# A nanobody interface on an archaeal carbonic anhydrase

## The covered surface

The surface that the nanobody covers is mainly one helical face of the target, crowded with basic side chains and bordered by the strand that ends the chain. The target is a carbonic anhydrase from Nitrososphaerota, a member of the enzyme family that interconverts carbon dioxide and bicarbonate. Every structure and every binding outcome below is a prediction, drawn from a modelled interface and not from a measurement.

Target sequence: MFGTAISCMDGRIQEPIRRYITERFGLEHVDVITQPGIDGVLAGETTGGKSRIELIKCMLSISVNAHGSSTIVISGHYDCAGHPVSDEQHIHDIKKAVSRVKSWDGMSAIQVIGVWINKDWKVEVVA

Starting nanobody sequence: QVQLVESGGGSVQPGGSLRLSCVVSGYTSSVFNVGWFRQVPGKGLEWVSGIFTDDDYTYYADSVKGRFTISQDNAKNTVYLQMNSLKPEDTAMYYCAAESSDDDSNRRFSYWGKGTQVTVSS

Both chains are numbered sequentially from their first residue. In the starting model, the binder's Phe32 (CDR1) packs against target Lys95 and Lys96. In CDR2, Phe52 rests on Ser99, Arg100 and Ser103, Tyr59 also touches Ser103, and Asp54 and Asp55 form salt bridges with the basic residues. In CDR3, Glu99 and Arg108 hydrogen-bond to Ser99, Ser101 to His92, and the backbone of Asp103 to Lys95, while Asn106 lies against Val126. This is the first working design.

## Aromatic contacts, CDR3 and the terminal strand

Incorporating Phe32→Tyr + Tyr59→Leu is predicted to reduce affinity. In the working design Phe32 covers Lys95 and Lys96, and Tyr59 sits on Ser103. Neither replacement is placed reliably by the model, so no new contacts can be read. Tyrosine adds a polar hydroxyl and leucine removes an aromatic ring; either change could contribute, and the pair does not separate them. The working design stands.

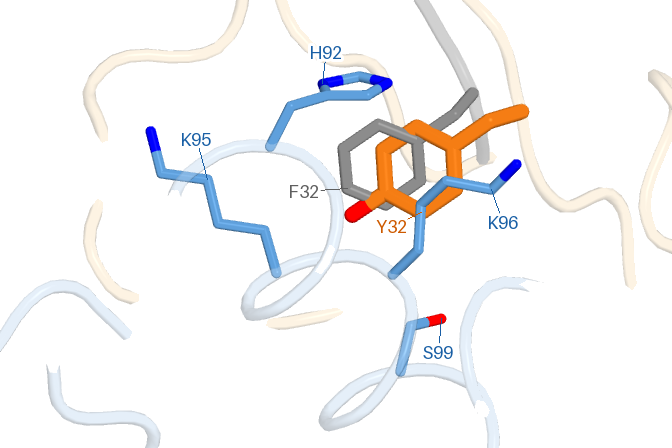
Close-up of Phe32→Tyr, with the old side chain in gray, the new one in orange and target residues His92, Lys95, Lys96 and Ser99 in blue. In every panel, a dashed line is a polar contact in that particular model; the text goes by what most predictions agree on, which may be fewer bonds.

In silico, Glu99→Gln + Asn106→Leu should lower affinity for the target. Glu99 hydrogen-bonds to Ser99 of the target, and Asn106 packs against Val126. Both new side chains are modelled without a dependable position. Glutamine is neutral where glutamate is charged, which may matter on so basic a surface, but the loss cannot be assigned to either mutation. Both are set aside.

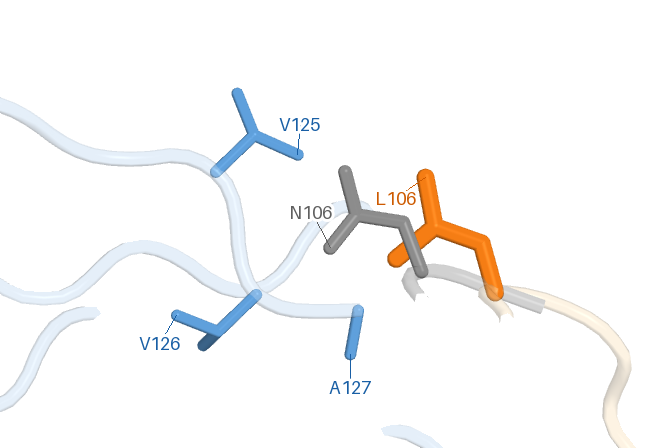
Close-up of Asn106→Leu with target residues Val125, Val126 and Ala127.

The case of the Ser30→Gln + Ser105→Val variant is, in short, this: it is predicted to bind the target far better. Ser30 (CDR1) has no lasting contact, and Gln30 only grazes His92. Ser105 (CDR3) makes a marginal contact with Val126, whereas Val105 packs on Val125, Val126 and Ala127. Asn33 of the binder also gains a hydrogen bond to Ser99. A nonpolar side chain probably suits this nonpolar strand better than serine does, although two mutations arrive together. Both are carried forward.

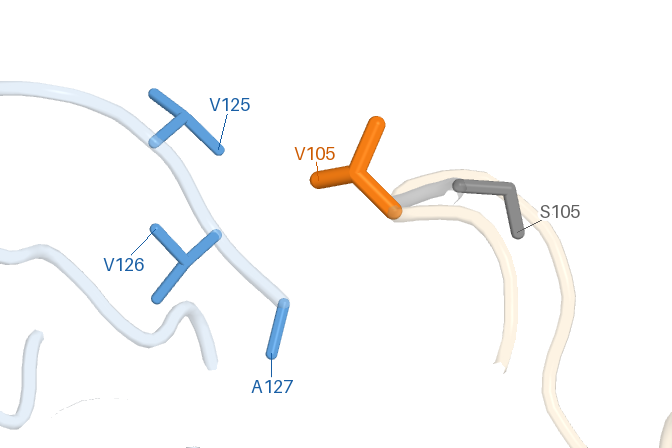
Close-up of Ser105→Val with target residues Val125, Val126 and Ala127.

## CDR2 over Ser99 and Arg100

It is Phe52→Leu whose consequences are reported here: predicted binding worsens. Phe52 packs on Ser99 and Arg100, while Leu52 keeps only Arg100. Elsewhere, the model loses the Asn33 hydrogen bond to Ser99, the Asp54 salt bridge with Arg100 and the packing of Arg108 on Ser99. The smaller, non-aromatic side chain plausibly covers this patch less well. Phe52 is retained.

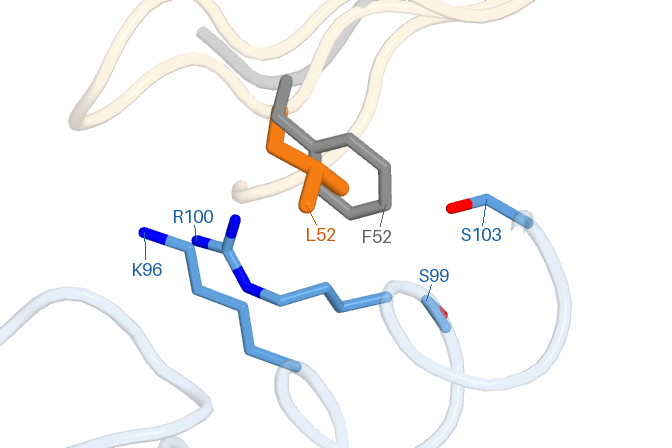
Close-up of Phe52→Leu with target residues Lys96, Ser99, Arg100 and Ser103.

The Phe52→Tyr + Tyr59→Ser variant looks, in the model, like a far worse binder than the working design. Phe52 covers Ser99 and Arg100, and Tyr59 covers Ser103; the positions of both replacements are too uncertain to interpret. Serine is much smaller than tyrosine, so lost contact area at residue 59 is a likely part of the cost, but the share due to Tyr52 remains unknown. Neither mutation is kept.

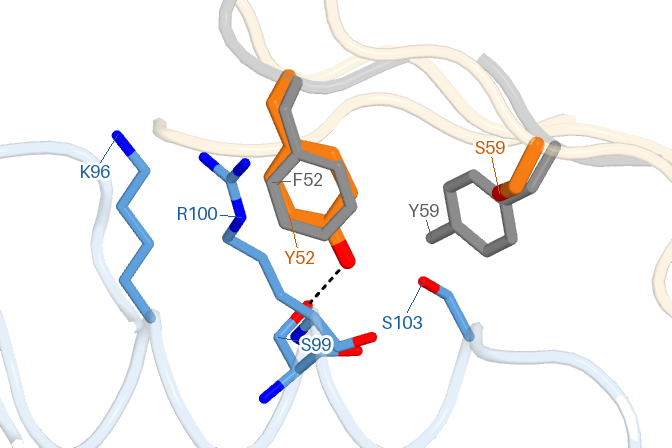
Close-up of Phe52→Tyr + Tyr59→Ser with target residues Lys96, Ser99, Arg100 and Ser103.

Incorporating Asp55→Gln + Tyr57→Asn is predicted to reduce affinity. Asp55 forms a salt bridge with Arg100, whereas Gln55 has only marginal contact with Gly44 and Arg100. Tyr57, itself only lightly in touch with Arg100, Ser103 and Trp104, gives way to an asparagine that hydrogen-bonds to Arg100. That new bond evidently does not compensate in the model; the lost negative charge opposite arginine is a reasonable explanation. The working design is unchanged.

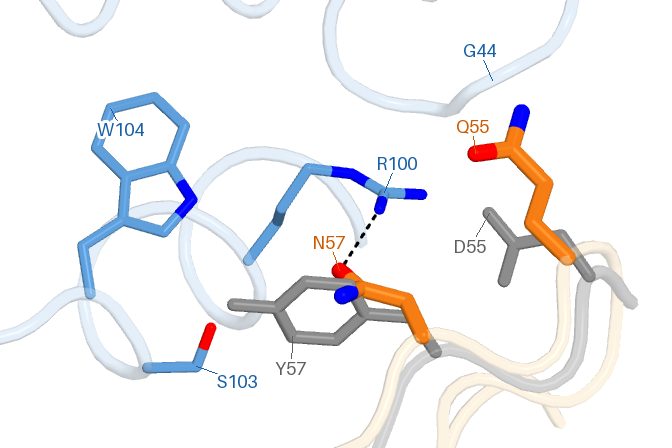
Close-up of Asp55→Gln + Tyr57→Asn with target residues Gly44, Arg100, Ser103 and Trp104.

## Phe32 and the polar contacts of CDR3

In silico, Phe32→His should lower affinity for the target, and by a large margin. Phe32 now packs on Lys95, Lys96 and Ser99, and the model cannot settle where His32 goes. Histidine is smaller and more polar than phenylalanine, and may carry a positive charge, which would be unwelcome beside two lysines. As a single mutation, this variant ties the predicted loss to residue 32 itself. Phenylalanine stays.

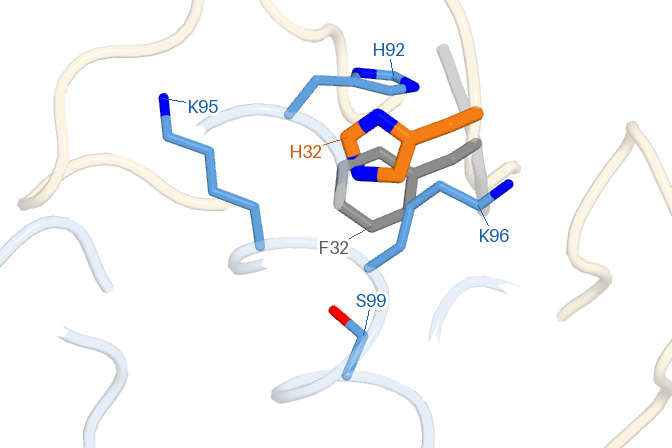
Close-up of Phe32→His with target residues His92, Lys95, Lys96 and Ser99.

For the Ser101→Ala + Arg108→Ala variant the situation is plain: it is predicted to bind the target far worse. Ala101 still packs on His92 and keeps its backbone hydrogen bond to Lys95, but the side-chain hydrogen bond to His92 disappears. Ala108 loses Arg108's hydrogen bond and packing at Ser99, along with its proximity to the like-charged Lys102. Alanine cannot replace either polar interaction, though which loss weighs more is not resolved. Both original residues remain.

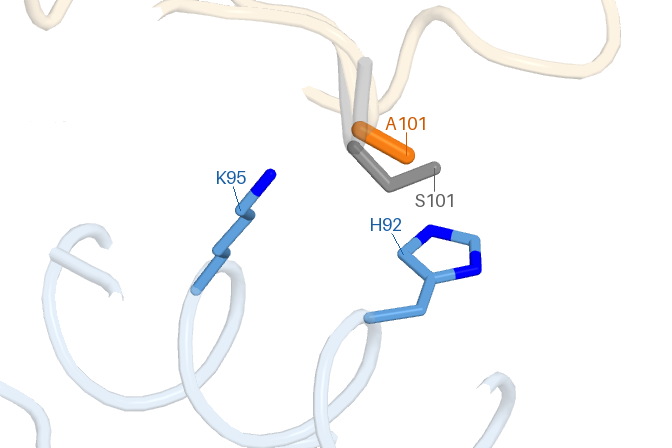
Close-up of Ser101→Ala with target residues His92 and Lys95.

## Charge and aromaticity at the CDR2 edge

It is Asp55→Glu whose consequences are examined next: predicted binding improves. Asp55 has a salt bridge with Arg100 alone; Glu55 reaches both Lys96 and Arg100. Tyr57 gains a hydrogen bond to Ser103. Against this, Asn33 loses its hydrogen bond to Ser99, Asp54 loses its salt bridge with Arg100, and the binder's Asp62 comes near the like-charged Asp105. The longer acidic side chain, able to serve two basic residues, probably outweighs these costs. Glu55 joins the working design.

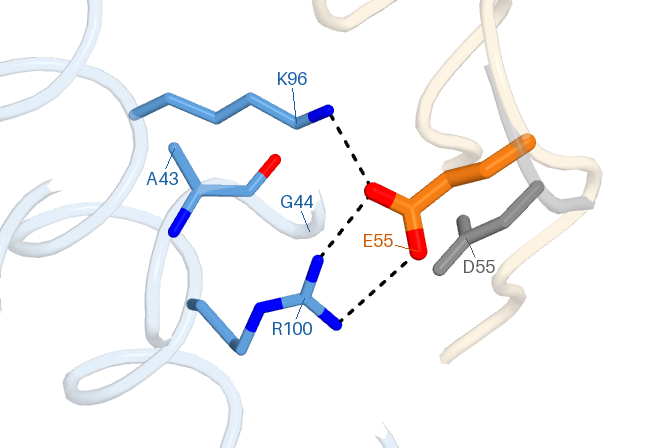
Close-up of Asp55→Glu with target residues Ala43, Gly44, Lys96 and Arg100.

The Gln30→Ser variant looks, by prediction, like neither a better nor a worse binder than the working design. It returns residue 30 to its starting identity, and both side chains have the same slight contact with His92. The likely reading is that this CDR1 position contributes little here, which points to Val105 as the main source of the earlier gain made alongside Gln30. The working design keeps Gln30.

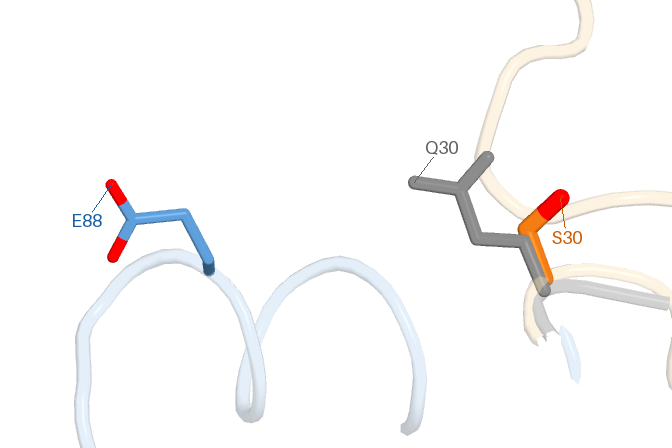
Close-up of Gln30→Ser with target residue Glu88.

Incorporating Tyr57→Ser is predicted to reduce affinity. Tyr57 both packs on Ser103 and hydrogen-bonds to it; Ser57 has no lasting contact with the target. The hydrogen bond from Asn33 to Ser99 returns, but does not make up the difference in the model. The loss of a large aromatic side chain probably explains the result, so Tyr57 is retained.

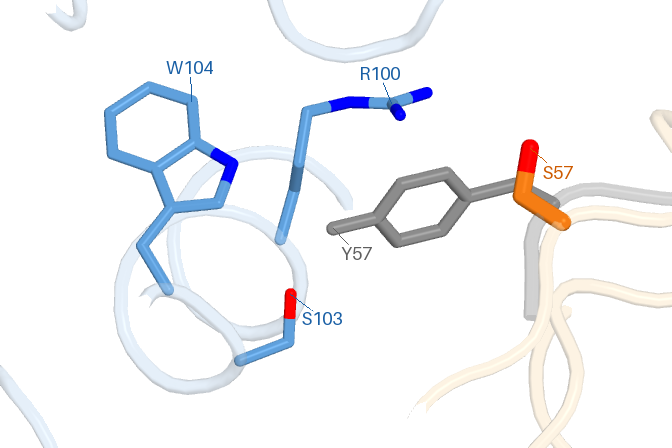
Close-up of Tyr57→Ser with target residues Arg100, Ser103 and Trp104.

## Residues 33, 103 and 108, with Phe52

In silico, Asp103→Ser + Ser110→Ala should not alter affinity for the target appreciably. Residue 103 (CDR3) holds Lys95 through its backbone, and that hydrogen bond is the same with either side chain. Residue 110 has no steady contact before or after. The unchanged contacts agree with the unchanged prediction. The working design keeps Asp103 and Ser110.

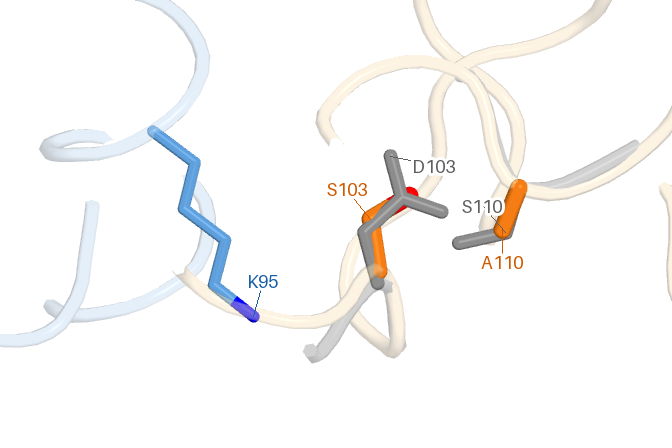
Close-up of Asp103→Ser + Ser110→Ala with target residue Lys95.

The Asn33→Gly + Arg108→Pro variant can be summed up briefly: it is predicted to bind the target about the same. Asn33 has only a faint contact with Ser99, which Gly33 gives up. Pro108 abandons the hydrogen bond and packing at Ser99, but also removes a positive charge from the vicinity of Lys102. These effects may offset one another. Neither mutation is carried forward.

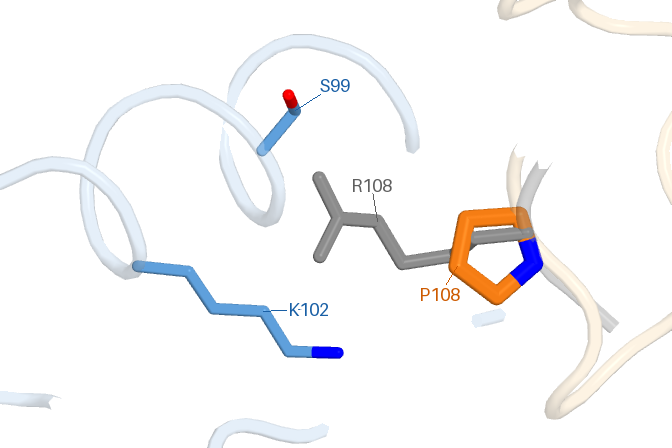
Close-up of Arg108→Pro with target residues Ser99 and Lys102.

It is Phe52→Met + Asp102→Gln whose consequences are considered now: predicted binding worsens greatly. Met52 still packs on Lys96, Ser99 and Arg100, and residue 102 (CDR3) keeps its marginal contact with Lys95. The contact pattern therefore does not explain the size of the drop. Lost aromaticity at residue 52 and lost negative charge at 102 are both possible contributors. The working design stands.

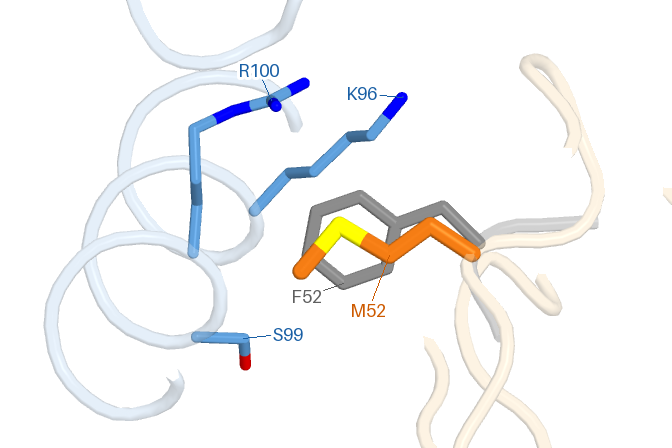
Close-up of Phe52→Met with target residues Lys96, Ser99 and Arg100.

The Asn33→Gly + Asp103→Ser variant looks, in the model, like a better binder than the working design. Gly33 gives up a faint contact with Ser99, and Ser103 preserves the backbone hydrogen bond to Lys95. Nothing in these contacts accounts for the gain, and the two mutations cannot be credited separately. Both are carried forward.

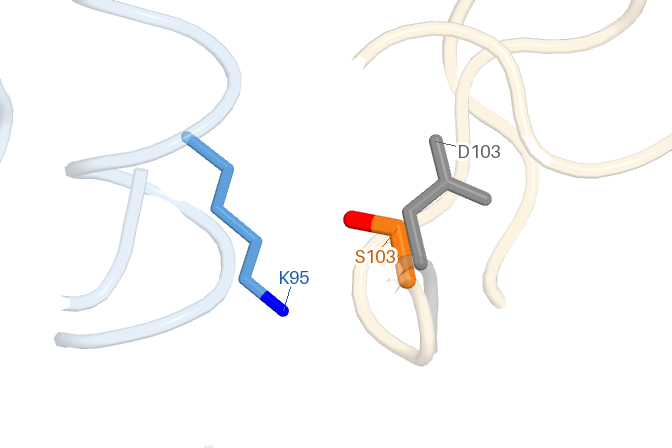
Close-up of Asp103→Ser with target residue Lys95.

## Residues 55, 59 and 103

Incorporating Tyr59→Arg + Ser103→Leu is predicted to reduce affinity severely. Arg59 still packs on Ser103 of the target, and Leu103 of the binder still uses its backbone to hold Lys95. Tyr57 gains packing on Arg100 but loses its hydrogen bond to Ser103. Placing another positive charge near a basic surface may be part of the cost, though the contacts do not settle the matter. Both mutations are dropped.

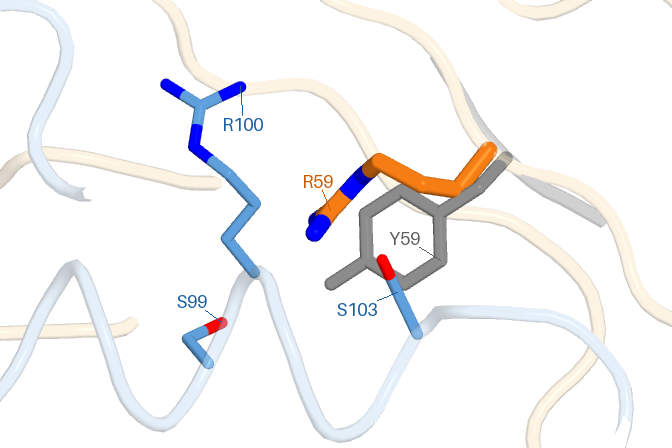
Close-up of Tyr59→Arg with target residues Ser99, Arg100 and Ser103.

In silico, Glu55→Asp + Ser103→Asp should lower affinity for the target substantially. Asp55 retains the salt bridge with Arg100 but not the one with Lys96, and Tyr57 loses its hydrogen bond to Ser103. The backbone hydrogen bond from residue 103 to Lys95 persists. The shorter acid at residue 55 is a likely contributor, consistent with the earlier gain from glutamate, while the effect of Asp103 is not isolated. The working design is unchanged.

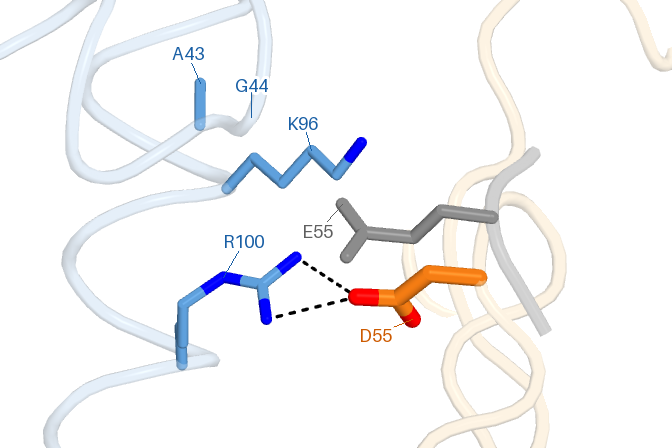
Close-up of Glu55→Asp with target residues Ala43, Gly44, Lys96 and Arg100.

The best design is therefore the starting nanobody with Ser30→Gln, Asn33→Gly, Asp55→Glu, Asp103→Ser and Ser105→Val, predicted to bind far better than the start.

Final nanobody sequence: QVQLVESGGGSVQPGGSLRLSCVVSGYTSQVFGVGWFRQVPGKGLEWVSGIFTDEDYTYYADSVKGRFTISQDNAKNTVYLQMNSLKPEDTAMYYCAAESSDSDVNRRFSYWGKGTQVTVSS

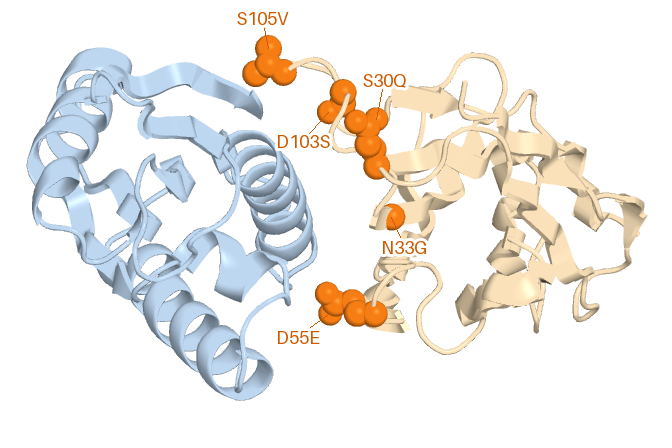
The whole final complex, with the target in pale blue, the binder in pale orange and the side chains that differ from the start as orange spheres.

## What this target wants from a binder

The predictions favor a binder that meets the basic helix with both aromatic and acidic side chains. Phenylalanine is favored at residue 32, against Lys95 and Lys96, and at residue 52, over Ser99 and Arg100; every substitute tried at either position accompanies a predicted loss, some of them in pairs. Tyr57 is best left aromatic beside Ser103. Tyr59 appears to belong there too, although its replacements were never tested alone.

At residue 55 the predictions favor glutamate, long enough to engage Lys96 and Arg100 together; aspartate does less, and neutral glutamine fares poorly in its pair. In CDR3, a nonpolar residue such as Val105 suits the terminal strand, while Ser101 is worth keeping for His92. Glu99 is also best kept, with the caution that its only test was a paired one.

Residue 103 reaches Lys95 through its backbone, so that contact survives changes of side chain, yet the predicted outcomes still vary with the accompanying mutation. Residues 30 and 108 seem more tolerant, the latter judged only from pairs. What the predictions advise against is trimming the aromatic residues, neutralizing the acid at 55, or adding positive charge to face a surface that is already basic.